The target is the delta subunit of a gammaproteobacterial ATP synthase: MADATTIAIPYARAVFQIAESEGKLDEWAEQLGLLAEIAANPEMSAVLGNPAITRDDVAALVTDIAGDALSDKAKNLIRVLAENDRITLLPELLKQFNAMKTLAENRIEAEVISARKLNAAQRKSIEEGLKRRFGKDVSLTEKVDKSLIGGAIIRAGDLVIDGSVKGKLAKLETVVTR

The starting design is a 70-residue minibinder: DEEESKEEIAKKYYKRAKKLVKKYSPKADDEDIDEMAVAVSSVMLIVLNKVVAKKGGSGKYYKAFKKYLQ

The predicted pose of the binder on its target:
């Protein structure tokens, strides 16, 4: 027996991937919030369960009412959900989307480009320092670029730390761990 | 310039809601139309509240509200 969470997760993941690729997480959260509020409205049972209106026409009705409050992609989402008789899933879809959004906003991706491969202690120190600086979990990717001769460059969001001279890993570690 | 009472606004919601129900459910009988129009009226209000919250302000609320009801 599938519950609402199990069914909602694939939809939420698909929408999240679109929203993240477009850089529109806030906009999508807002649109899903509107749709979830519509779907959770107790009066909507008179429409959703009524044989006098088709699934496609329910979607058309909702998108007509919402107008420009919904993007074309959000209108397509409601059509897909309507076709599968899953409009009532929208509150759970929103919950799962917001959980994914919160997790993504609480993680930062960082790149370390170093002249030599970092040992485990150096990698851990950089990760801990970046976590302390940003207050977020860090996903660290390491690249080796021997043309640097020595040292490392760290890129994290708008932050760039260029420590490309011998001993700069220790200095960089101090700056990051502050 | 015009400020409408809540009752007048509710009448406009319901009238428009019935029109939308008839558009998307042409086979519905009068009882189905009335039941669905109540639901549609409440959805229209939900959408209006989102629009009003985003626009803020004074006279713009009233104009956006009237346009939505048309």
């Amino acid at each position: 027996m599938a519950d609402a969470t199990t069914i909602a997760i694939p939809y939420a993941r698909a929408v999240f991937q679109i929203a993240e690729s477009e850089g529109k997480l806030d906009e999508w959260a807002e649109q899903l919030g509107l749709l979830a509020e519509i779907a959770a409205n107790p009066e909507m049972s008179a429409v959703l369960g009524n044989p006098a209106i088709t699934r496609d026409d329910v979607a058309a009705l909702v998108t007509d009412i919402a107008g420009d409050a919904l993007s074309d992609k959000a209108k397509n989402l409601i059509r897909v959900l309507a076709e599968n008789d899953r409009i009532t899933l929208l509150p759970e879809l929103l919950k799962q989307f917001n959980a994914m959004k919160t997790l993504a906003e609480n993680r930062i991706e960082a790149e370390v480009i170093s002249a030599r491969k970092l040992n485990a202690a150096q990698r851990k120190s950089i990760e801990e320092g970046l976590k302390r600086r940003f207050g977020k979990d860090v996903s660290l990717t390491e690249k080796v670029d021997k043309s640097l001769i020595g040292g490392a460059i760290i890129r994290a969001g708008d932050l760039v730390i260029d420590g490309s001279v011998k001993g700069k890993l220790a200095k960089l570690e101090t700056v990051v761990t502050r | 310039d015009e400020e409408e009472s809540k009752e007048e606004i509710a009448k406009k919601y319901y009238k428009r809601a019935k029109k939308l129900v008839k558009k998307y459910s042409p086979k519905a009988d009068d009882e189905d139309i009335d039941e669905m129009a109540v639901a549609v009226s409440s959805v229209m209000l939900i959408v209006l509240n989102k629009v009003v919250a985003k626009k803020g302000g004074s006279g713009k609320y009233y104009k956006a509200f009237k346009k939505y009801l048309q």

The site is mostly helical. The target's L34, I38, M44, V47, L61, I65 and A66 make a nonpolar surface, accompanied by acidic E30, E37, E43, D57 and D64 and a loop carrying N50, A52 and I53. The binder lays its second helix along this surface, with the end of its first helix near the target's D64. All structures and binding effects here are computed predictions, not experimental findings. Each round makes several swaps in the parent, the best design so far.

Round one makes Y24W, D32P and M36H. The binder's Y24 lies against the target's A60, L61 and D64 and hydrogen-bonds to D64. Its D32 hydrogen-bonds to target N50, and its M36 rests on target V47, N50 and I53. The prediction places the variant far below the parent, with no reliable pose. Losing the tyrosine hydroxyl, putting proline in a helix and making a greasy contact polar could each be responsible.

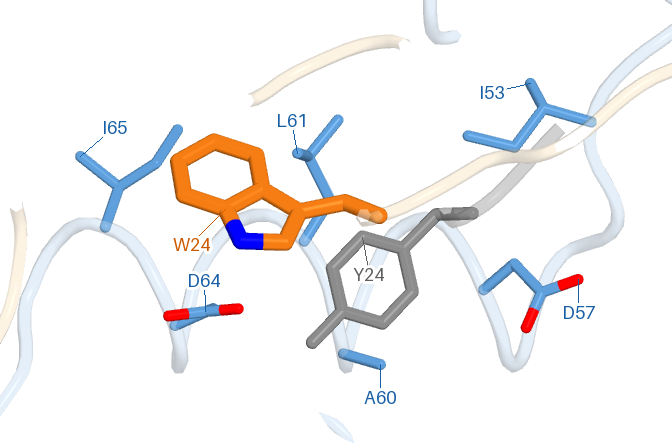
Y24W laid onto the parent's pose near target A60, L61 and D64, with the old side chain gray, the new one orange and target residues blue. Dashes in these pictures mark polar contacts in a single prediction; the discussion ignores those that don't recur across predictions.

Round two combines Y24H, M44L, V47W and Y68I. Besides the tyrosine, this replaces binder M44 and V47, both against target I65 (V47 also meets A66), and Y68, which only grazes I65. Bearing these swaps, the binder is predicted to bind less strongly. H24 keeps the hydrogen bond to D64, while W47 spreads over target L34, E37, I38 and A66 and hydrogen-bonds to the L34 backbone. The pose shifts, so the indole may be too large to fit the original arrangement.

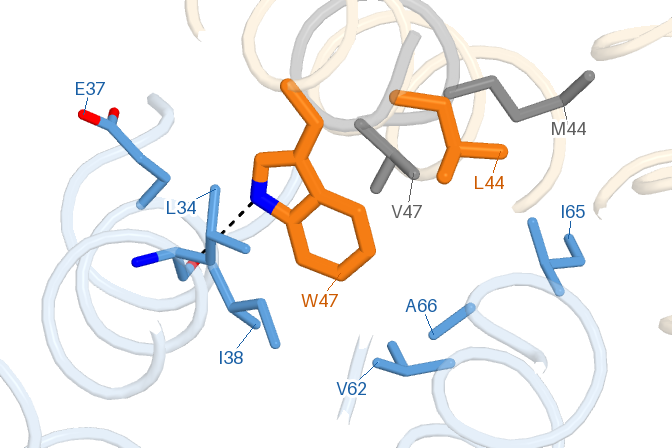
V47W and M44L beside target L34, E37, I38, I65 and A66.

In round three the swaps are S25A, V51M and K55A. The binder's loop residue S25 hydrogen-bonds to the backbone of target A52 and touches I53; the other two have no lasting target contact. Should the binder carry all three, its predicted affinity rises, and this becomes the parent. A25 gives up the hydrogen bond but stays on I53, and M51 and A55 remain clear of the target. A methyl may suit the isoleucine better, though the contacts alone don't explain the gain.

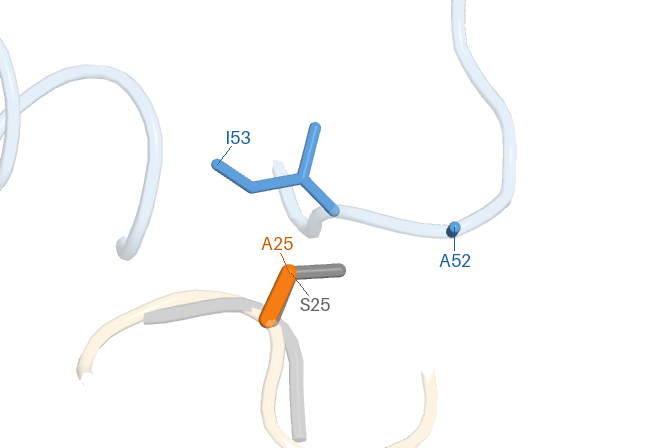
S25A next to target A52 and I53.

Round four brings L20K, Y24E and Y68F. Binder L20 brushes target L61, D64 and I65, Y24 holds its place by D64, and Y68 now rests on I65. Modelling puts this set well below the parent and finds no dependable pose. Glutamate would bring a negative charge up to the target's D64 while removing the ring from L61, a plausible cause, although the lysine may also disturb the packing.

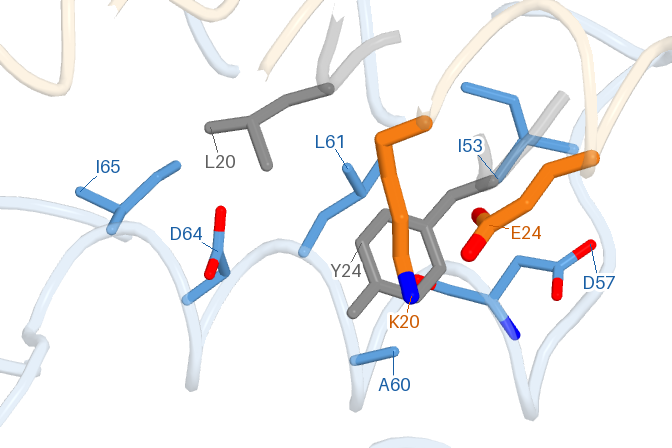
Y24E and L20K near target A60, L61, D64 and I65.

Round five tries M36F, A39L and A64G. Binder M36 covers target V47, N50 and I53, A39 faces target E43 and M44, and A64 is off the interface. So altered, the binder is expected to bind much more weakly. F36 reaches across to target D57, V58 and L61, and L39 adds N41 and V47, yet the salt bridge from binder K23 to target D64 goes, as does A25's contact with I53. The larger side chains may be displacing their neighbors, and glycine may loosen the third helix.

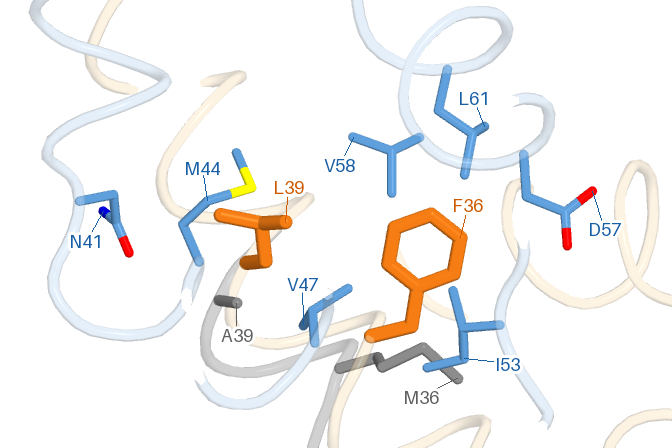
M36F and A39L among target N41, M44, V47, I53, D57 and L61.

Round six makes A25R, D32Y and E35Q around the target's loop, where binder A25 touches I53, D32 hydrogen-bonds to N50, and E35 skims A46 and N50. With these in place, computed affinity falls steeply, and the model cannot place the binder with confidence. Two small residues have become large ones, so crowding is a reasonable guess.

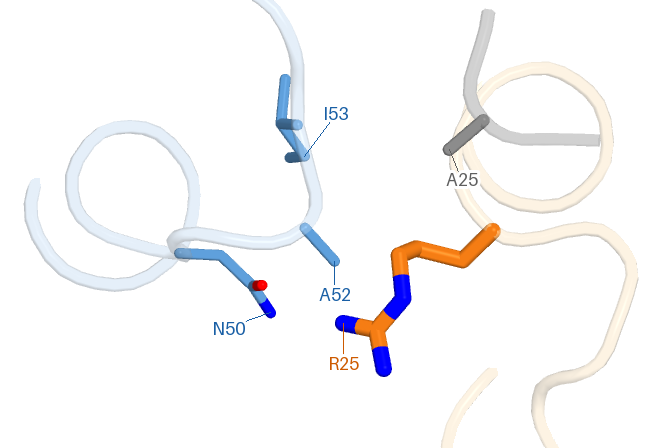
A25R beside target N50, A52 and I53.

Round seven pairs Y24V and A25E with D32K and M44I. The old residues meet, respectively, the target's A60–D64 stretch, I53, N50 and I65. The calculation ranks the variant far beneath the parent, without a trustworthy pose. Valine has neither the tyrosine's reach nor its hydroxyl, and glutamate puts charge beside an isoleucine; either could contribute.

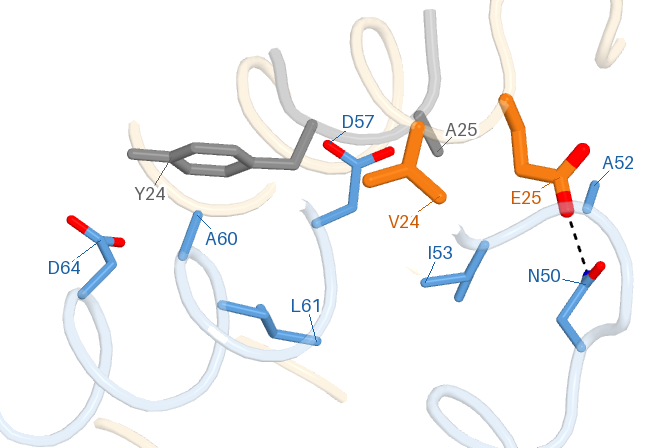
Y24V and A25E near target A52, I53, A60, L61 and D64.

Round eight turns to the middle of the second helix with V43M, M44L and I46L. Binder V43 sits against target I38, M44 and I65, binder M44 against I65, and I46 against E37 and N41. Carrying these swaps, the binder is predicted to bind more strongly, and it takes over as parent. M43 keeps the valine's partners and adds target N41, L44 stays on I65, and L46 meets L34 and E37. The gain comes despite the loss of hydrogen bonds from binder D32 to target N50 and from binder S42 to target N41. Flexible methionine may fill this hydrophobic patch better, and shedding two β-branched residues should favor the helix, but no swap can be credited alone.

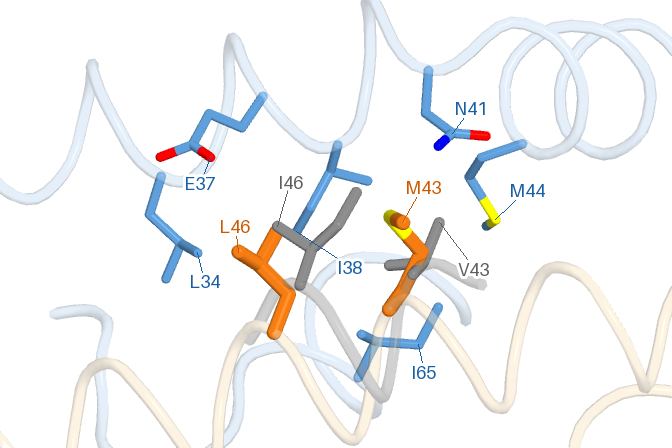
V43M and I46L against target L34, E37, I38, N41, M44 and I65.

Round nine makes L20Y, Y24D, M36Q and M43F. Binder L20 and Y24 both touch target D64, M36 lies on target V47 and N50, and M43 occupies the patch between I38 and I65. Should the binder take all four, its expected affinity drops sharply, and no convincing pose emerges. Aspartate probably repels D64, and a rigid phenyl ring may not fit where methionine can bend.

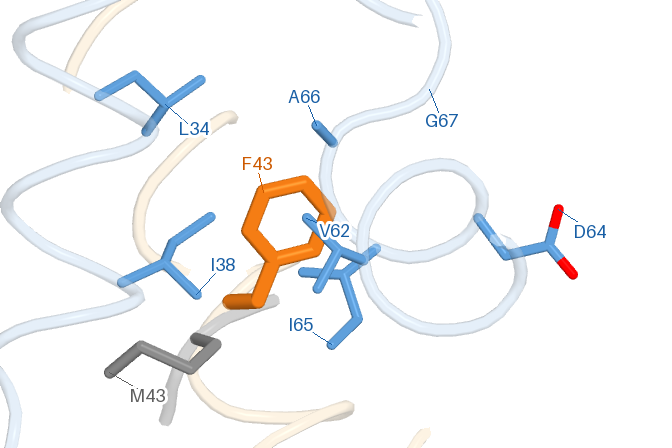
M43F laid onto the parent's pose, near target L34, I38, I65 and A66.

Round ten tests L20R, V40E and L46I. Binder L20 touches target D64, V40 sits on target M44 and I65, and L46 on L34 and E37. The prediction sets this far below the parent and leaves the pose unresolved. Isoleucine 46 was compatible with a pose earlier, so suspicion falls on the charges, particularly a carboxylate pressed against nonpolar side chains at position 40.

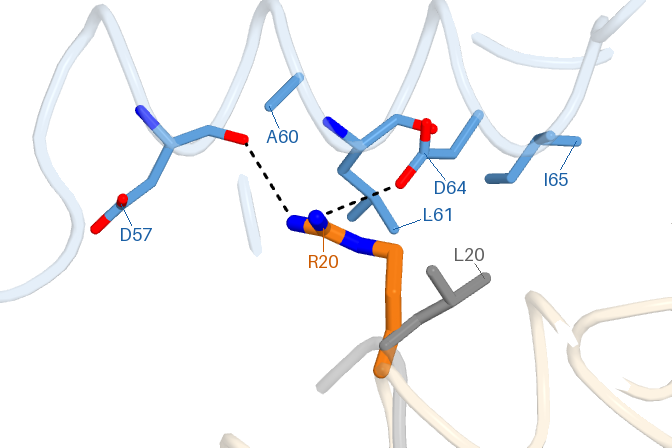
L20R near target D57, L61, D64 and I65.

Round eleven combines E3N, K15A, A39V and L48A. Of the old residues only A39 holds a target contact, with E43. Bearing these swaps, the binder is modelled to bind more strongly, and all four pass into the new parent. V39 touches target E43, M44 and V47, while the others stay off the interface. Modest added bulk probably helps fill this spot, given that leucine here belonged to a much weaker variant, but the remote swaps may matter too.

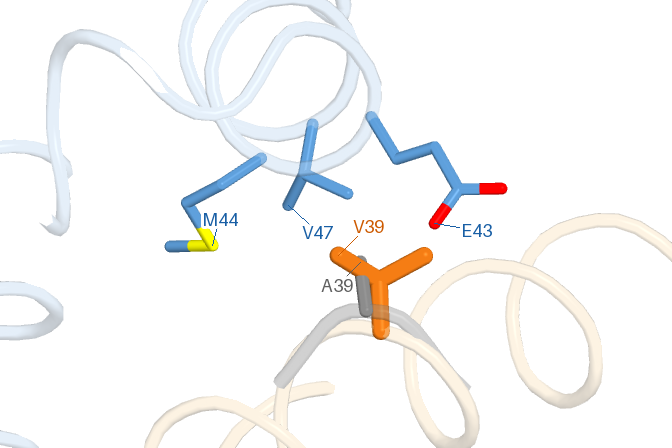
A39V against target E43, M44 and V47.

Round twelve makes S5T, K11E and V52L, at binder positions with no persistent target contact. With them, predicted affinity holds about steady, and the parent is kept. The new residues don't engage the target either, which presumably explains why even a charge reversal passes unnoticed.

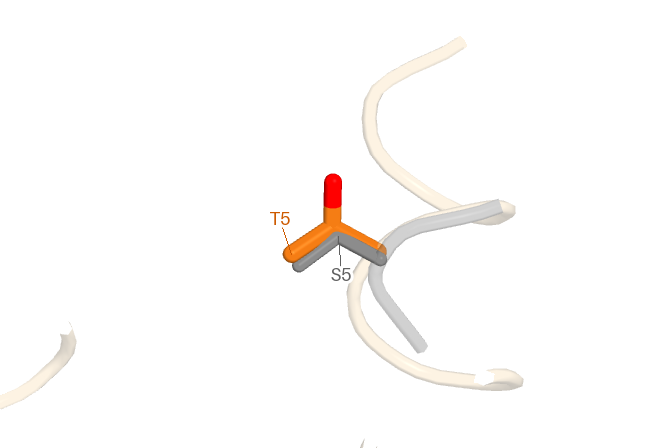
S5T, with no target residue close enough to be drawn.

Round thirteen brings R16S, V39D and K50L. Binder R16 just reaches target D64, V39 covers target E43, M44 and V47, and K50 lies along L34 while forming a salt bridge with E37. Modelling places the result well under the parent. D39 loses target M44 and sits against the like-charged E43, L50 touches E37 without the salt bridge, and binder M43 loses I38. All three swaps make the binder more negative opposite an acidic surface, the likeliest explanation.

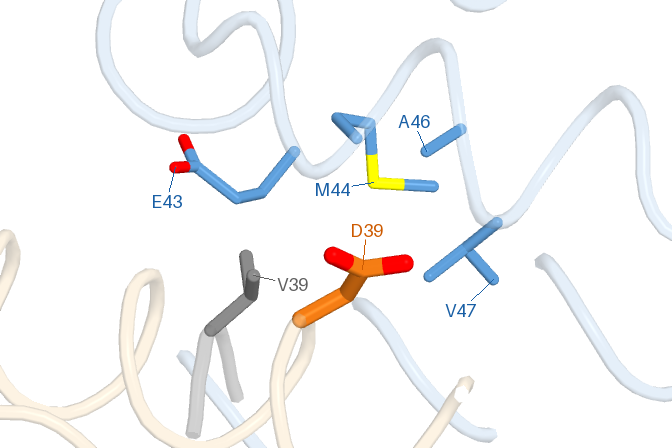
V39D beside target E43, M44, A46 and V47.

Round fourteen makes L20A, V40L, M43E and L46F. Binder L20 touches target D64 and L46 touches E37, while V40 and M43 share target M44 and I65. Thus changed, the binder is predicted to bind far less strongly, and its placement is uncertain. Burying glutamate in the hydrophobic center is the obvious suspect, though the size changes around it could add to the cost.

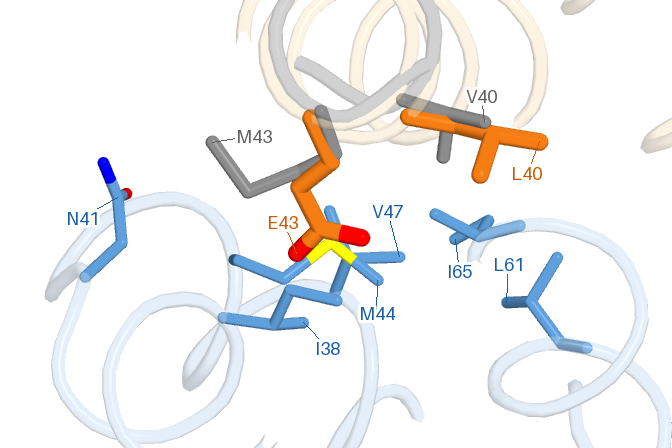
M43E and V40L laid onto the parent's pose, among target I38, M44, L61 and I65.

Round fifteen tries A10L, A28S and N49R. Binder A28 grazes target A52, and the other two make no regular contact. Should the binder carry these, its computed affinity stays roughly the same, so the parent stands. S28 still only grazes A52, and L10 and R49 gain no partners, consistent with tolerant positions outside the main interface.

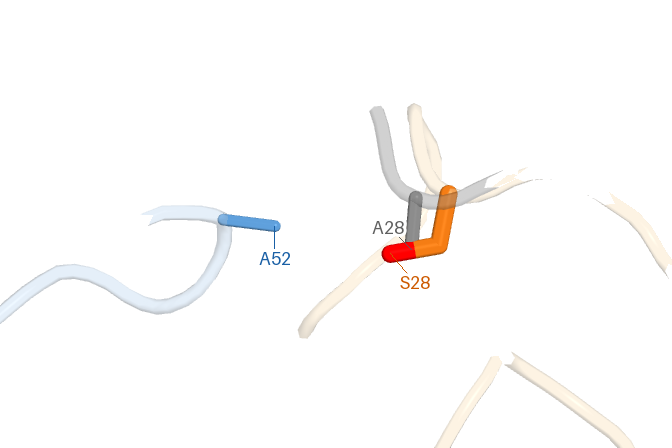
A28S near target A52.

Round sixteen combines Y24F, A25R, D32E and V47T. Binder Y24 spans target D57, A60 and L61 and hydrogen-bonds to D64, A25 rests on A52 and I53, D32 is just within reach of N50, and binder V47 meets L34, I65 and A66. The calculation places the variant far below the parent. E32 gains a hydrogen bond to N50 and R25 keeps alanine's partners, but F24 loses D64 and T47 loses I65. The missing hydroxyl at 24 and the added one at 47 probably both hurt.

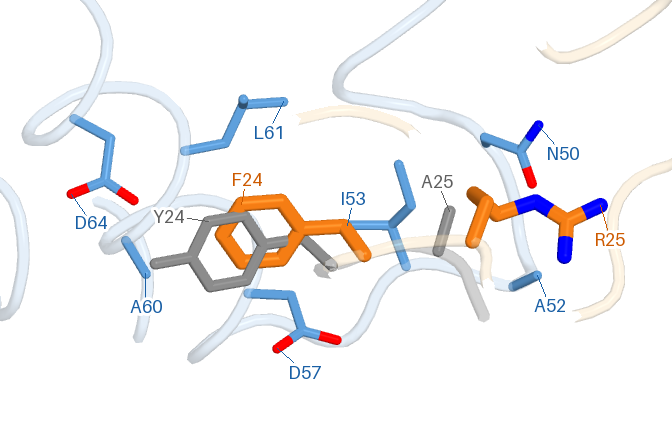
Y24F and A25R near target A52, I53, D57, A60, L61 and D64.

The best design is the one from round eleven, which also carries the swaps from rounds three and eight. It is predicted to bind far better than the start, with a confidently modelled interface: DENESKEEIAKKYYARAKKLVKKYAPKADDEDIDEMAVVVSSMLLLVANKMVAKAGGSGKYYKAFKKYLQ

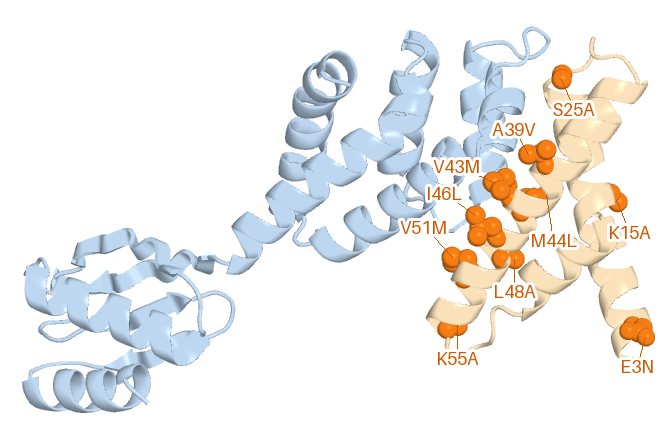
The final complex, with the target pale blue, the binder pale orange and side chains that differ from the start as orange spheres.

For this target, the predictions favor a nonpolar stripe of medium-sized side chains along the binder's second helix. M36 and V39 cover the target's V47, and V40, M43, L44 and V47 gather around the target's I65, with flexible M43 also reaching I38 and M44. L46 lies against target E37, and M51 reaches A69 in the final model. At one end, binder K50 and K54 pair with target E37 and E30. At the other, position 24 appears to need a ring for target A60 and L61 and a hydrogen-bond donor for D64, as tyrosine provides, with L20 alongside and a small alanine at 25 against I53.

The predictions disfavor acids at binder positions 24, 39, 40 and 43, large aromatics at 36, 43 and 47, and long charged residues at 25, although each was tried only alongside other swaps. Hydrogen bonds to the target's N41, N50 and A52 look dispensable, and extra contacts seem worthwhile only when the existing fit survives.